Q: The target is the CGGC domain-containing protein from Desulfatibacillum: MEKIGIIRCEKNETTCPLVGCIKPIAGKAQAYKDYEDPQLMGVFTCRCPGDNVVELAGIMKKKGIEFIHFPTCLFSTKTEDGWASEPGGFCGKLPELMKAVHEATGLPVVAGTGHLPKGHIVEVVK

The starting nanobody, numbered sequentially along its chain, is: QVQLQESGGGLVQAGGSLRLSCAASRSILHVNIVNWYRQPPGMQRELVATIDSYDRTNYADSVKGRFTISRDRARNTVYLQMNSLKPEDTGVYYCNAKVNRVRYDTPLDYWGQGTQVTVSS

Computed backbone of the complex, before any changes:
């Protein structure tokens, strides 16, 4: 029902296979909890600082993707007590990228996938 | 539960300046619409300034040129810089955030408790 795209970051491309971002889709968990039937339809890598993002997000829109997600690790870090928003993640440009993607596609752009910090409220540009 | 907390209010003489801050107990002020409202004594609450998802700003005519709304994403905080204050700027100032939801069209509204600004002549 809901056709989802993920824009992952190159910074952890060689160390993270995206299981934490994708697995919660099937369970409608984490950032996907309000969907009826979420389906992953595409993934691409943001090449820092993100010059490739607008063009490829446009292709996602053209191919029928309806919601675009950025992974939690871009704004959150793992601690001994789980994931936390302080001191933040490894993407200092995430709000700018979210706005650029929304402006180019008109789609809801969601900050978050799996491993949301406890009590975290998912931020969405729409 | 999300809480917004205003700070920076107080007593100031006409012509002076104050900077109000709005902080949230959760990270919700990075991309969401944030408004400043004020309630003058004995009057209805009125919109003062808005910063939208694209950092575009809008101001009530009565404060345009004197007030500036801004956002510090790193600190999850929105500010209202108030310059050239007048006695008619006196009131309780409220921070309001309109927080988008993924699947729902209606955003959630969060309000602070308010901070008193008093401008003496």
């Amino acid at each position: 029902m809901e056709k989802i795209g993920i824009i992952r970051c190159e910074k952890n491309e060689t160390t993270c296979p995206l299981v934490g971002c994708i697995k919660p889709i099937a369970g409608k968990a984490q950032a996907y909890k309000d969907y009826e039937d979420p389906q992953l339809m595409g993934v691409f890598t943001c090449r820092c600082p993100g010059d490739n993002v607008v063009e490829l997000a446009g292709i996602m829109k053209k191919k029928g993707i309806e919601f675009i997600h950025f992974p939690t690790c871009l704004f959150s870090t793992k601690t001994e007590d789980g994931w936390a928003s302080e001191p933040g993640g490894f993407c200092g440009k995430l709000p700018e990228l979210m706005k650029a993607v929304h402006e180019a596609t008109g789609l809801p752009v969601v900050a978050g996938t799996g491993h949301l910090p406890k009590g975290h409220i998912v931020e969405v540009v729409k | 539960q999300v809480q917004l907390q205003e700070s920076g209010g107080g007593l100031v003489q006409a012509g002076g300046s104050l900077r109000l801050s709005c902080a949230a107990s959760r990270s919700i002020l990075h991309v969401n619409i944030v408004n400043w409202y004020r309630q003058p004594p004995g009057m209805q609450r009125e919109l003062v300034a808005t910063i939208d998802s694209y950092d575009r700003t809008n101001y009530a005519d009565s404060v345009k040129g004197r007030f500036t709304i801004s956002r510090d994403r790193a600190r999850n905080t929105v500010y209202l810089q108030m310059n050239s204050l007048k006695p008619e700027d006196t009131g309780v100032y409220y921070c309001n955030a309109k927080v988008n939801r993924v699947r729902y069209d209606t955003p959630l509204d969060y309000w602070g408790q308010g901070t008193q600004v008093t401008v003496s002549s």

A: Every structure and binding outcome here is a prediction, with no measurements behind it.

Q: What is your verdict on D55Y: a help, a hindrance, or neither?

A: A large predicted hindrance. In the binder's CDR2, D55 forms a salt bridge with target K99. Tyrosine removes the charge and adds bulk, and the complex no longer models reliably. Which change matters is unclear.

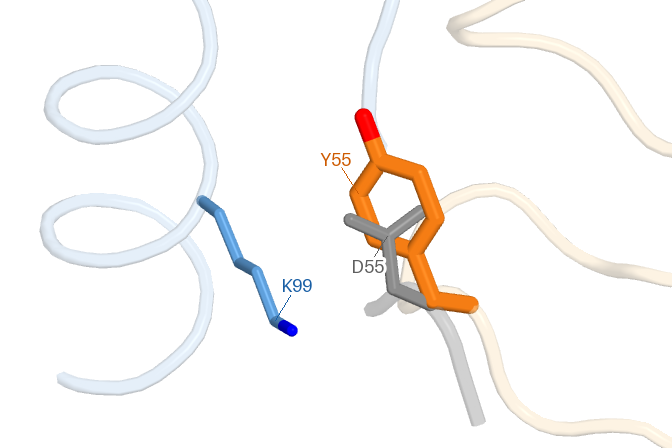
D55Y beside target K99, with the old side chain gray, the new one orange and target residues blue. These views use one predicted model apiece and draw its polar contacts as dashes; some don't hold up in repeat predictions, and the text doesn't count them.

Q: Say what V31S+Y104P does to the interaction.

A: It is predicted to loosen it greatly, leaving no dependable pose. In CDR1, V31 rests against target P95, E123 and V125, while Y104 in CDR3 touches target D34 and bonds through its backbone to target K126. Serine gives up hydrophobic surface and proline constrains the backbone, so either could be responsible.

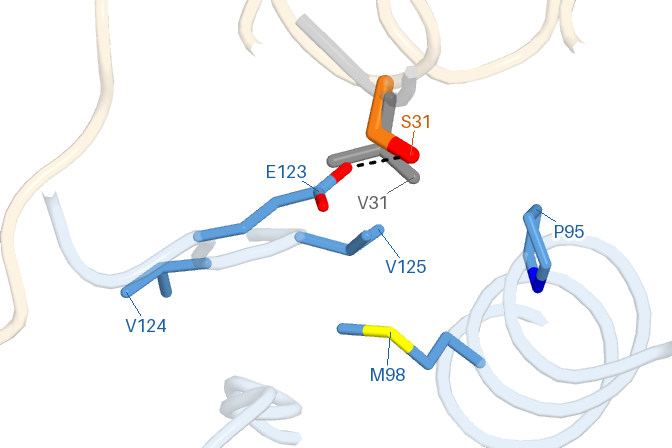
V31S near target P95, M98, E123 and V125.

Q: Does the N32I variant hold on as well as before?

A: No, it is expected to hold far less well, and its placement becomes uncertain. N32 in CDR1 hydrogen-bonds to target E123, which isoleucine's hydrocarbon side chain cannot do.

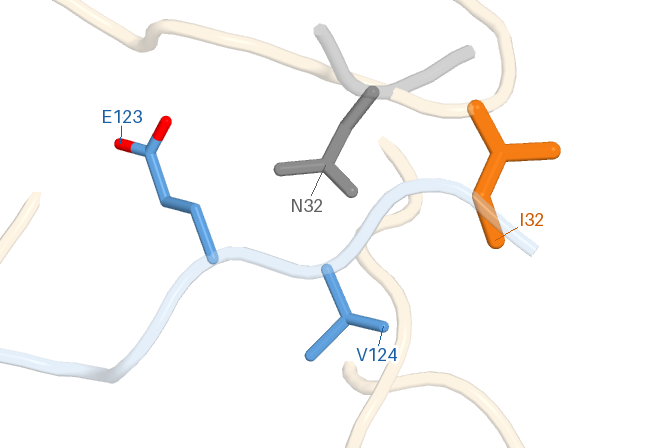
N32I near target E123 and V124.

Q: Is H30G+Y104P a help or a hindrance?

A: A large hindrance, with no trustworthy complex predicted. H30 in CDR1 bonds to target E123 through both side chain and backbone. Glycine removes that side chain and frees the backbone, but the proline at binder position 104 could equally be the cause.

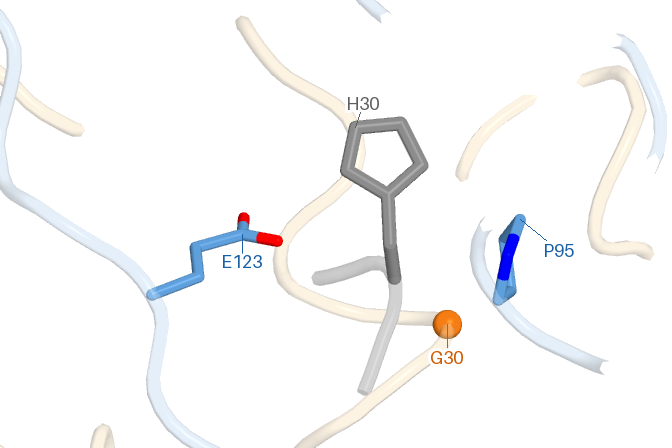
H30G near target P95 and E123.

Q: What does S27H+N100G do to the interaction?

A: It loosens it sharply in the prediction, and no clear pose emerges. S27 in CDR1 only grazes the target, whereas N100 in CDR3 bonds to the backbone of target V124 and lies against K126. Histidine may crowd the interface, or glycine may remove an anchor.

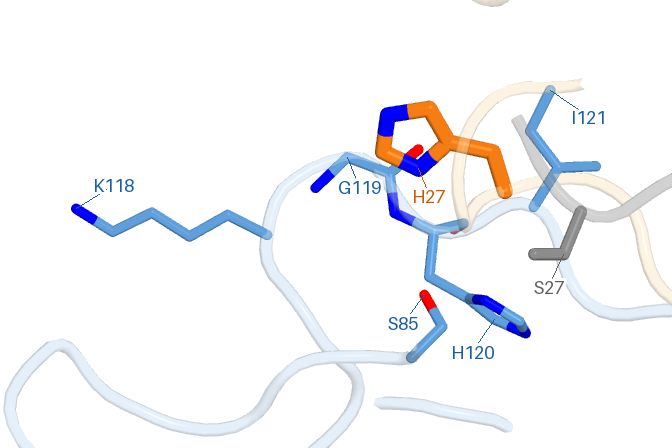
S27H near target S85, G119, H120 and I121.

Q: Does H30F+V31S hold on as well?

A: No, predicted binding is far weaker, without a settled pose. Phenylalanine cannot make the side-chain hydrogen bond to target E123, and serine offers target P95 and V125 less than valine does. Their effects cannot be separated.

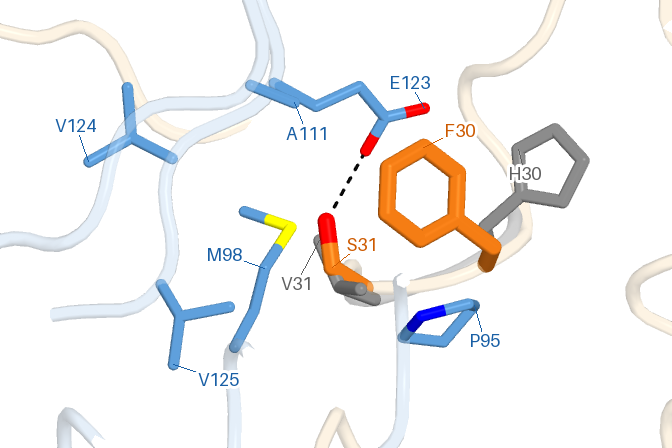
H30F+V31S near target P95, M98, E123 and V125.

Q: Your verdict on N32S?

A: A large predicted hindrance, again with no reliable placement. Serine is polar but shorter than asparagine. Since isoleucine also fares badly, the bond to target E123 probably needs both the right chemistry and the right reach.

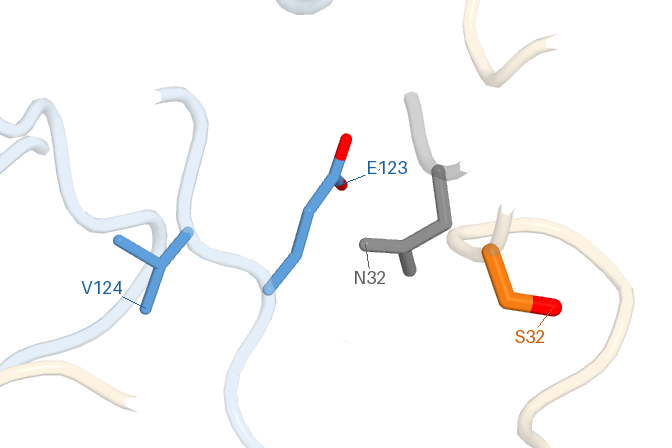
N32S near target E123 and V124.

Q: Say what R26P does to the interaction.

A: It tightens the predicted interaction. In CDR1, R26 touches target G119 and bonds to its backbone, while proline lies against target I121 instead. Its ring suits that hydrophobic neighbor and may steady the loop. R26P is carried forward in the best design so far.

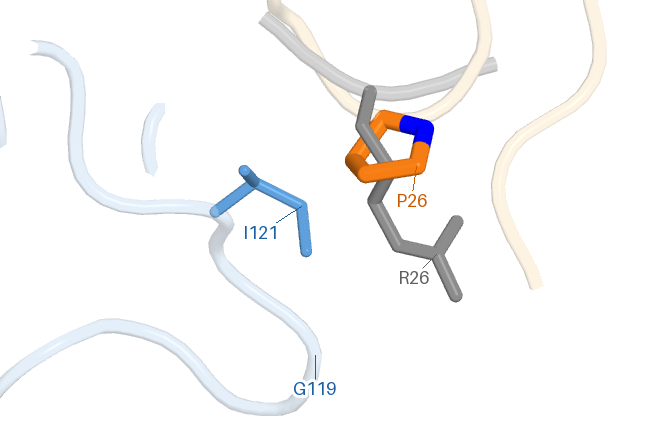
R26P near target G119 and I121.

Q: Does P26G+L29F keep that hold?

A: No, it is modelled as holding far less well, with no convincing pose. Glycine removes the ring that meets target I121, and phenylalanine enlarges a CDR1 residue that only brushes target E123. Flexibility or crowding could explain it.

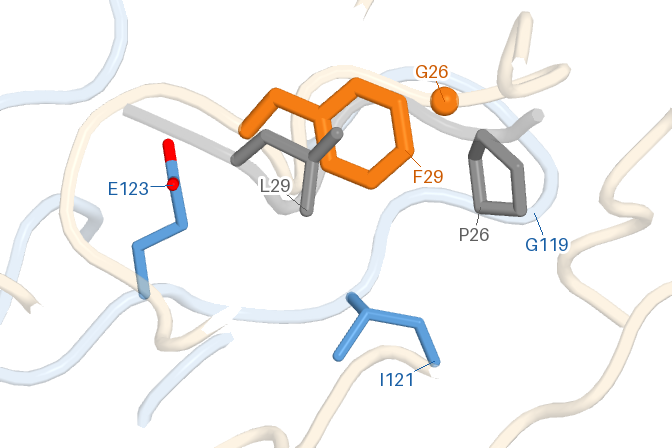
P26G+L29F near target G119, I121 and E123.

Q: Is V99I+Y104R a help, a hindrance, or neither?

A: A predicted hindrance. In CDR3, isoleucine makes fuller contact with target I121 than valine does. Arginine keeps the backbone bond to target K126 but loses tyrosine's contact with target D34. These contacts do not clearly explain the decline.

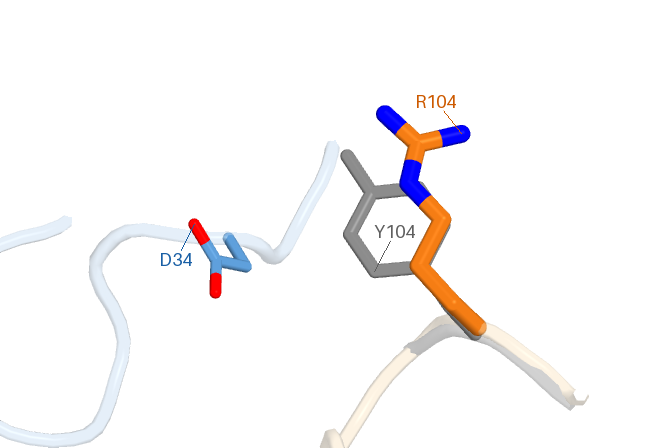
Y104R near target D34.

Q: What does Y104S do to the interaction?

A: Nothing notable; the predicted interaction holds. Serine also loses target D34 and keeps the backbone bond to target K126, suggesting that the aromatic ring is dispensable. The best design so far is unchanged.

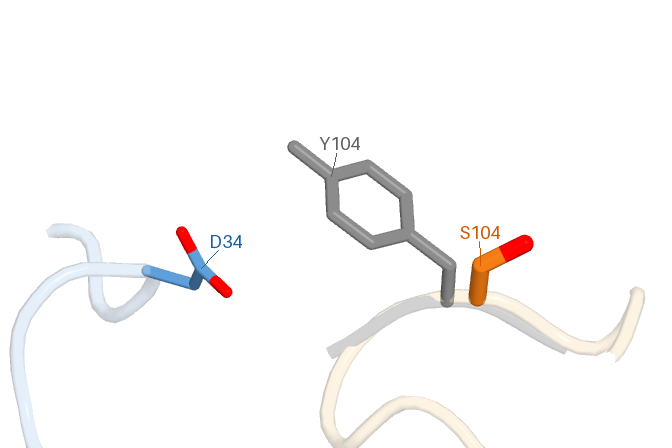
Y104S near target D34.

Q: Does Y54I+Y104S hold on as well as before?

A: Yes, and even better in the prediction. In CDR2, Y54 touches target K99 and E103 and bonds to H102, whereas isoleucine sits against target E96 and K99, probably along their hydrocarbon stems. Binder V31 gains contact with target M98. Binder D55 loses its salt bridge to target K99, but binder R73 also escapes that lysine's like charge. Since Y104S alone is neutral, Y54I probably drives the gain. Both mutations are kept.

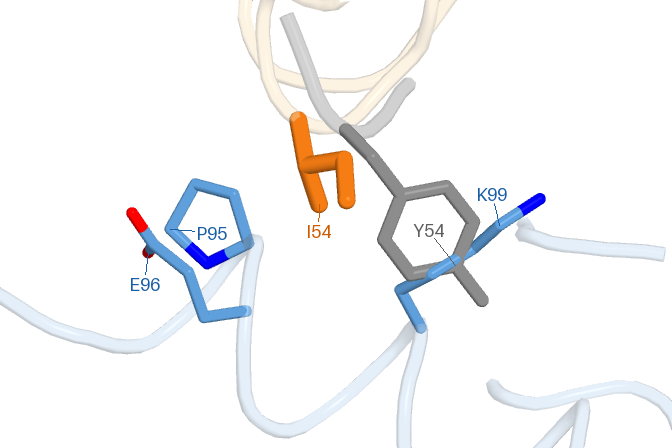
Y54I near target P95, E96 and K99, with the old binder laid onto the new pose.

Q: Your verdict on S53Y?

A: A predicted hindrance. The small CDR2 serine scarcely reaches the target, while tyrosine presses on target K99 and V125. Meanwhile, binder P26 loses target I121, and binder H30 loses its side-chain bond to target E123. The ring may push the binder out of position.

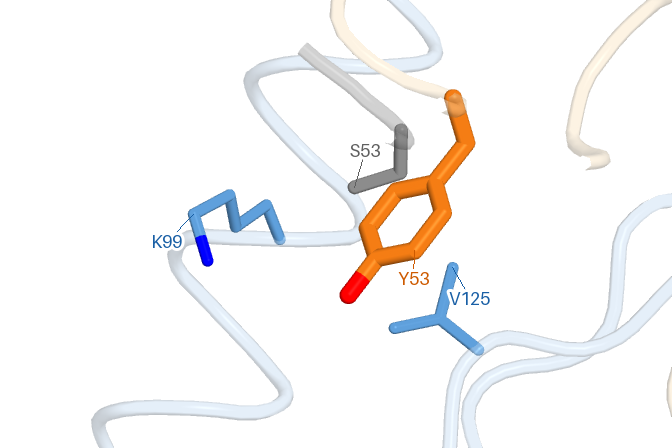
S53Y near target K99 and V125.

Q: Say what R56K+V102T does to the interaction.

A: Nothing notable is predicted. In CDR2, R56 skims target E103, and lysine finds no steady partner. In CDR3, threonine, shaped like valine, keeps target Y35 and F67, loses V110 and adds a backbone bond to K126. Neither mutation is kept.

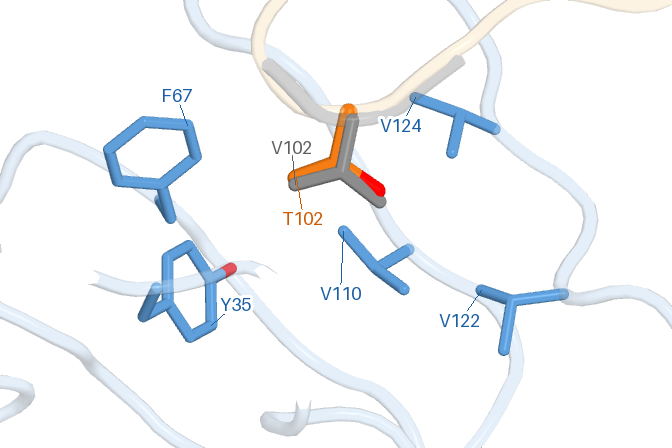
V102T near target Y35, F67, V110 and V124.

Q: Does L29F+N32R hold on as well?

A: No, it is expected to hold far less well. Phenylalanine, like leucine, hardly meets target E123, while arginine replaces asparagine's hydrogen bond to that glutamate with a salt bridge. Those contacts do not explain the loss, though either larger residue might strain CDR1.

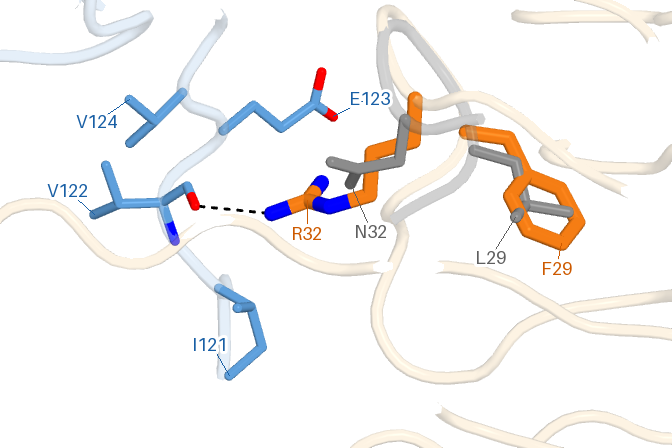
L29F+N32R near target I121, V122, E123 and V124.

Q: Is H30L a help or a hindrance?

A: A predicted help. Leucine gives up histidine's side-chain bond to target E123, keeps the backbone bond, and nestles against hydrophobic target F75 and P95. Binder L29 and N32 gain backbone bonds to target E123, and framework A74 meets target P87. A better hydrophobic fit seems to seat the whole loop. H30L joins the best design so far.

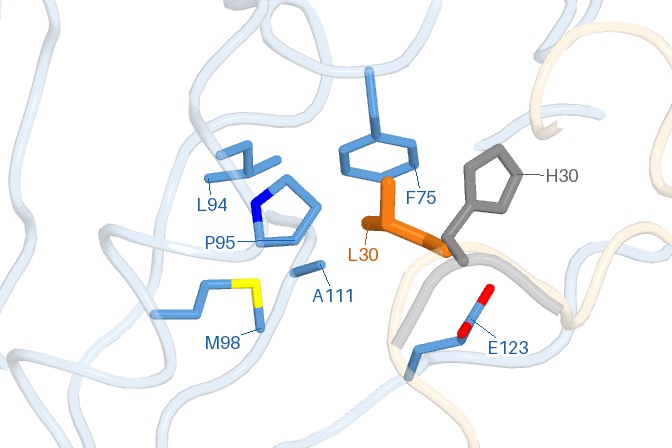
H30L near target F75, L94, P95 and E123.

Q: What does S27M do to the interaction?

A: It loosens it greatly in the prediction. Serine lightly touches target S85, H120, I121 and E123. Methionine leans on target S85, but binder I28, A74 and R103 lose their packing against target I121, P87 and E2, respectively. The longer side chain probably shifts the binder.

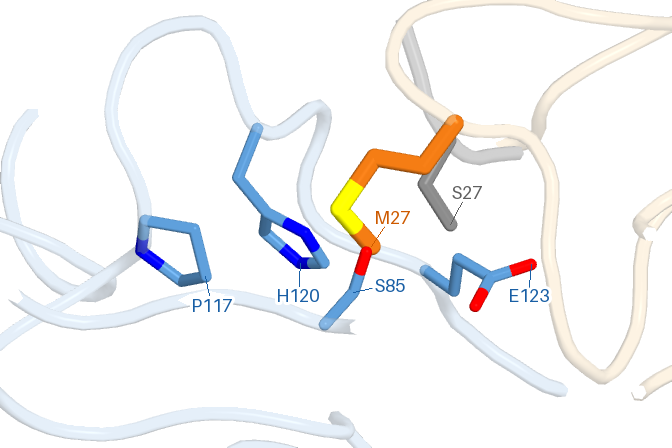
S27M near target S85, P117, H120 and E123.

Q: Does S27M+N100T hold on as well as the best design so far?

A: No, it is predicted to hold less well. Methionine now meets target I121 and E123, and binder I28 moves from target I121 to F75 and H120. Binder L29 and N32 each lose a bond to target E123. Threonine keeps asparagine's contacts with target V124 and K126, bonding backbone to backbone with V124. The decline is smaller than with S27M alone, so N100T may partly compensate.

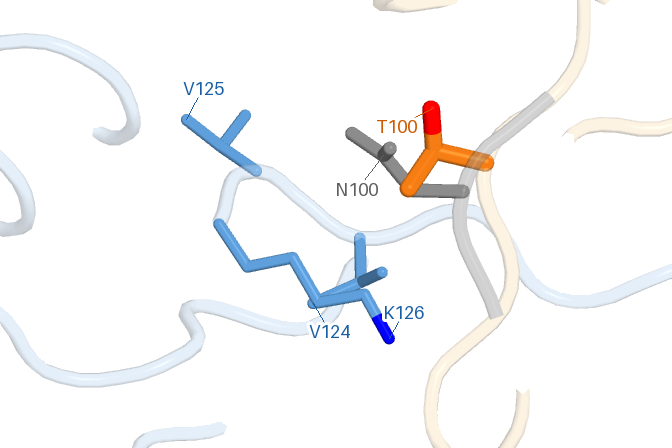
N100T near target V124, V125 and K126.

Q: Which design comes out best overall?

A: The one carrying R26P+H30L+Y54I+Y104S, predicted to bind far better than the start, with a confidently modelled interface: QVQLQESGGGLVQAGGSLRLSCAASPSILLVNIVNWYRQPPGMQRELVATIDSIDRTNYADSVKGRFTISRDRARNTVYLQMNSLKPEDTGVYYCNAKVNRVRSDTPLDYWGQGTQVTVSS

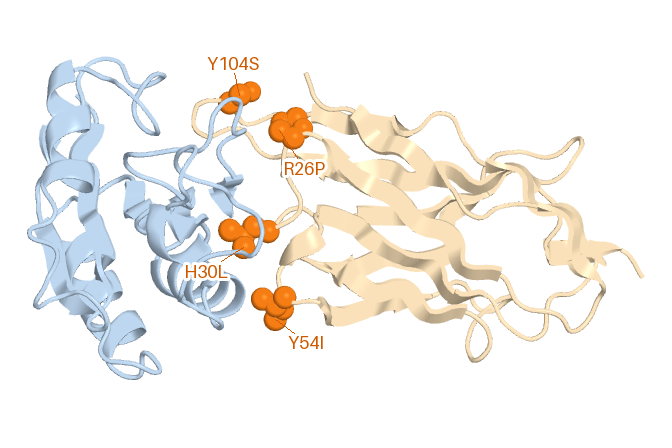
The final complex, with the target pale blue, the binder pale orange and the changed side chains as orange spheres.

Q: What does this target want from a binder?

A: The predictions favor a binder that grips the target's C-terminal stretch. Binder positions 29 to 32 make backbone bonds to target E123, with asparagine preferred at 32. In CDR3, N100 bonds to target V124, and the backbones of 101 and 104 hold target K126. Serine is enough at 104, while binder R103 pairs with target E2.

Around these bonds, they favor modest hydrophobic side chains: proline at 26 near target G119 and I121, leucine at 30 against F75 and P95, valine at 31 against P95, M98 and V125, and isoleucine at 54 along E96 and K99. Valine at 102 meets target Y35 and F67, and threonine seems tolerated there.

They disfavor bulk at binder positions 27 and 53, tyrosine at 55, and isoleucine or serine at 32. Glycine substitutions, L29F, V31S and Y104P are suspect, though they appear only in pairs. An added contact seems worthwhile only when the surrounding bonds stay in place.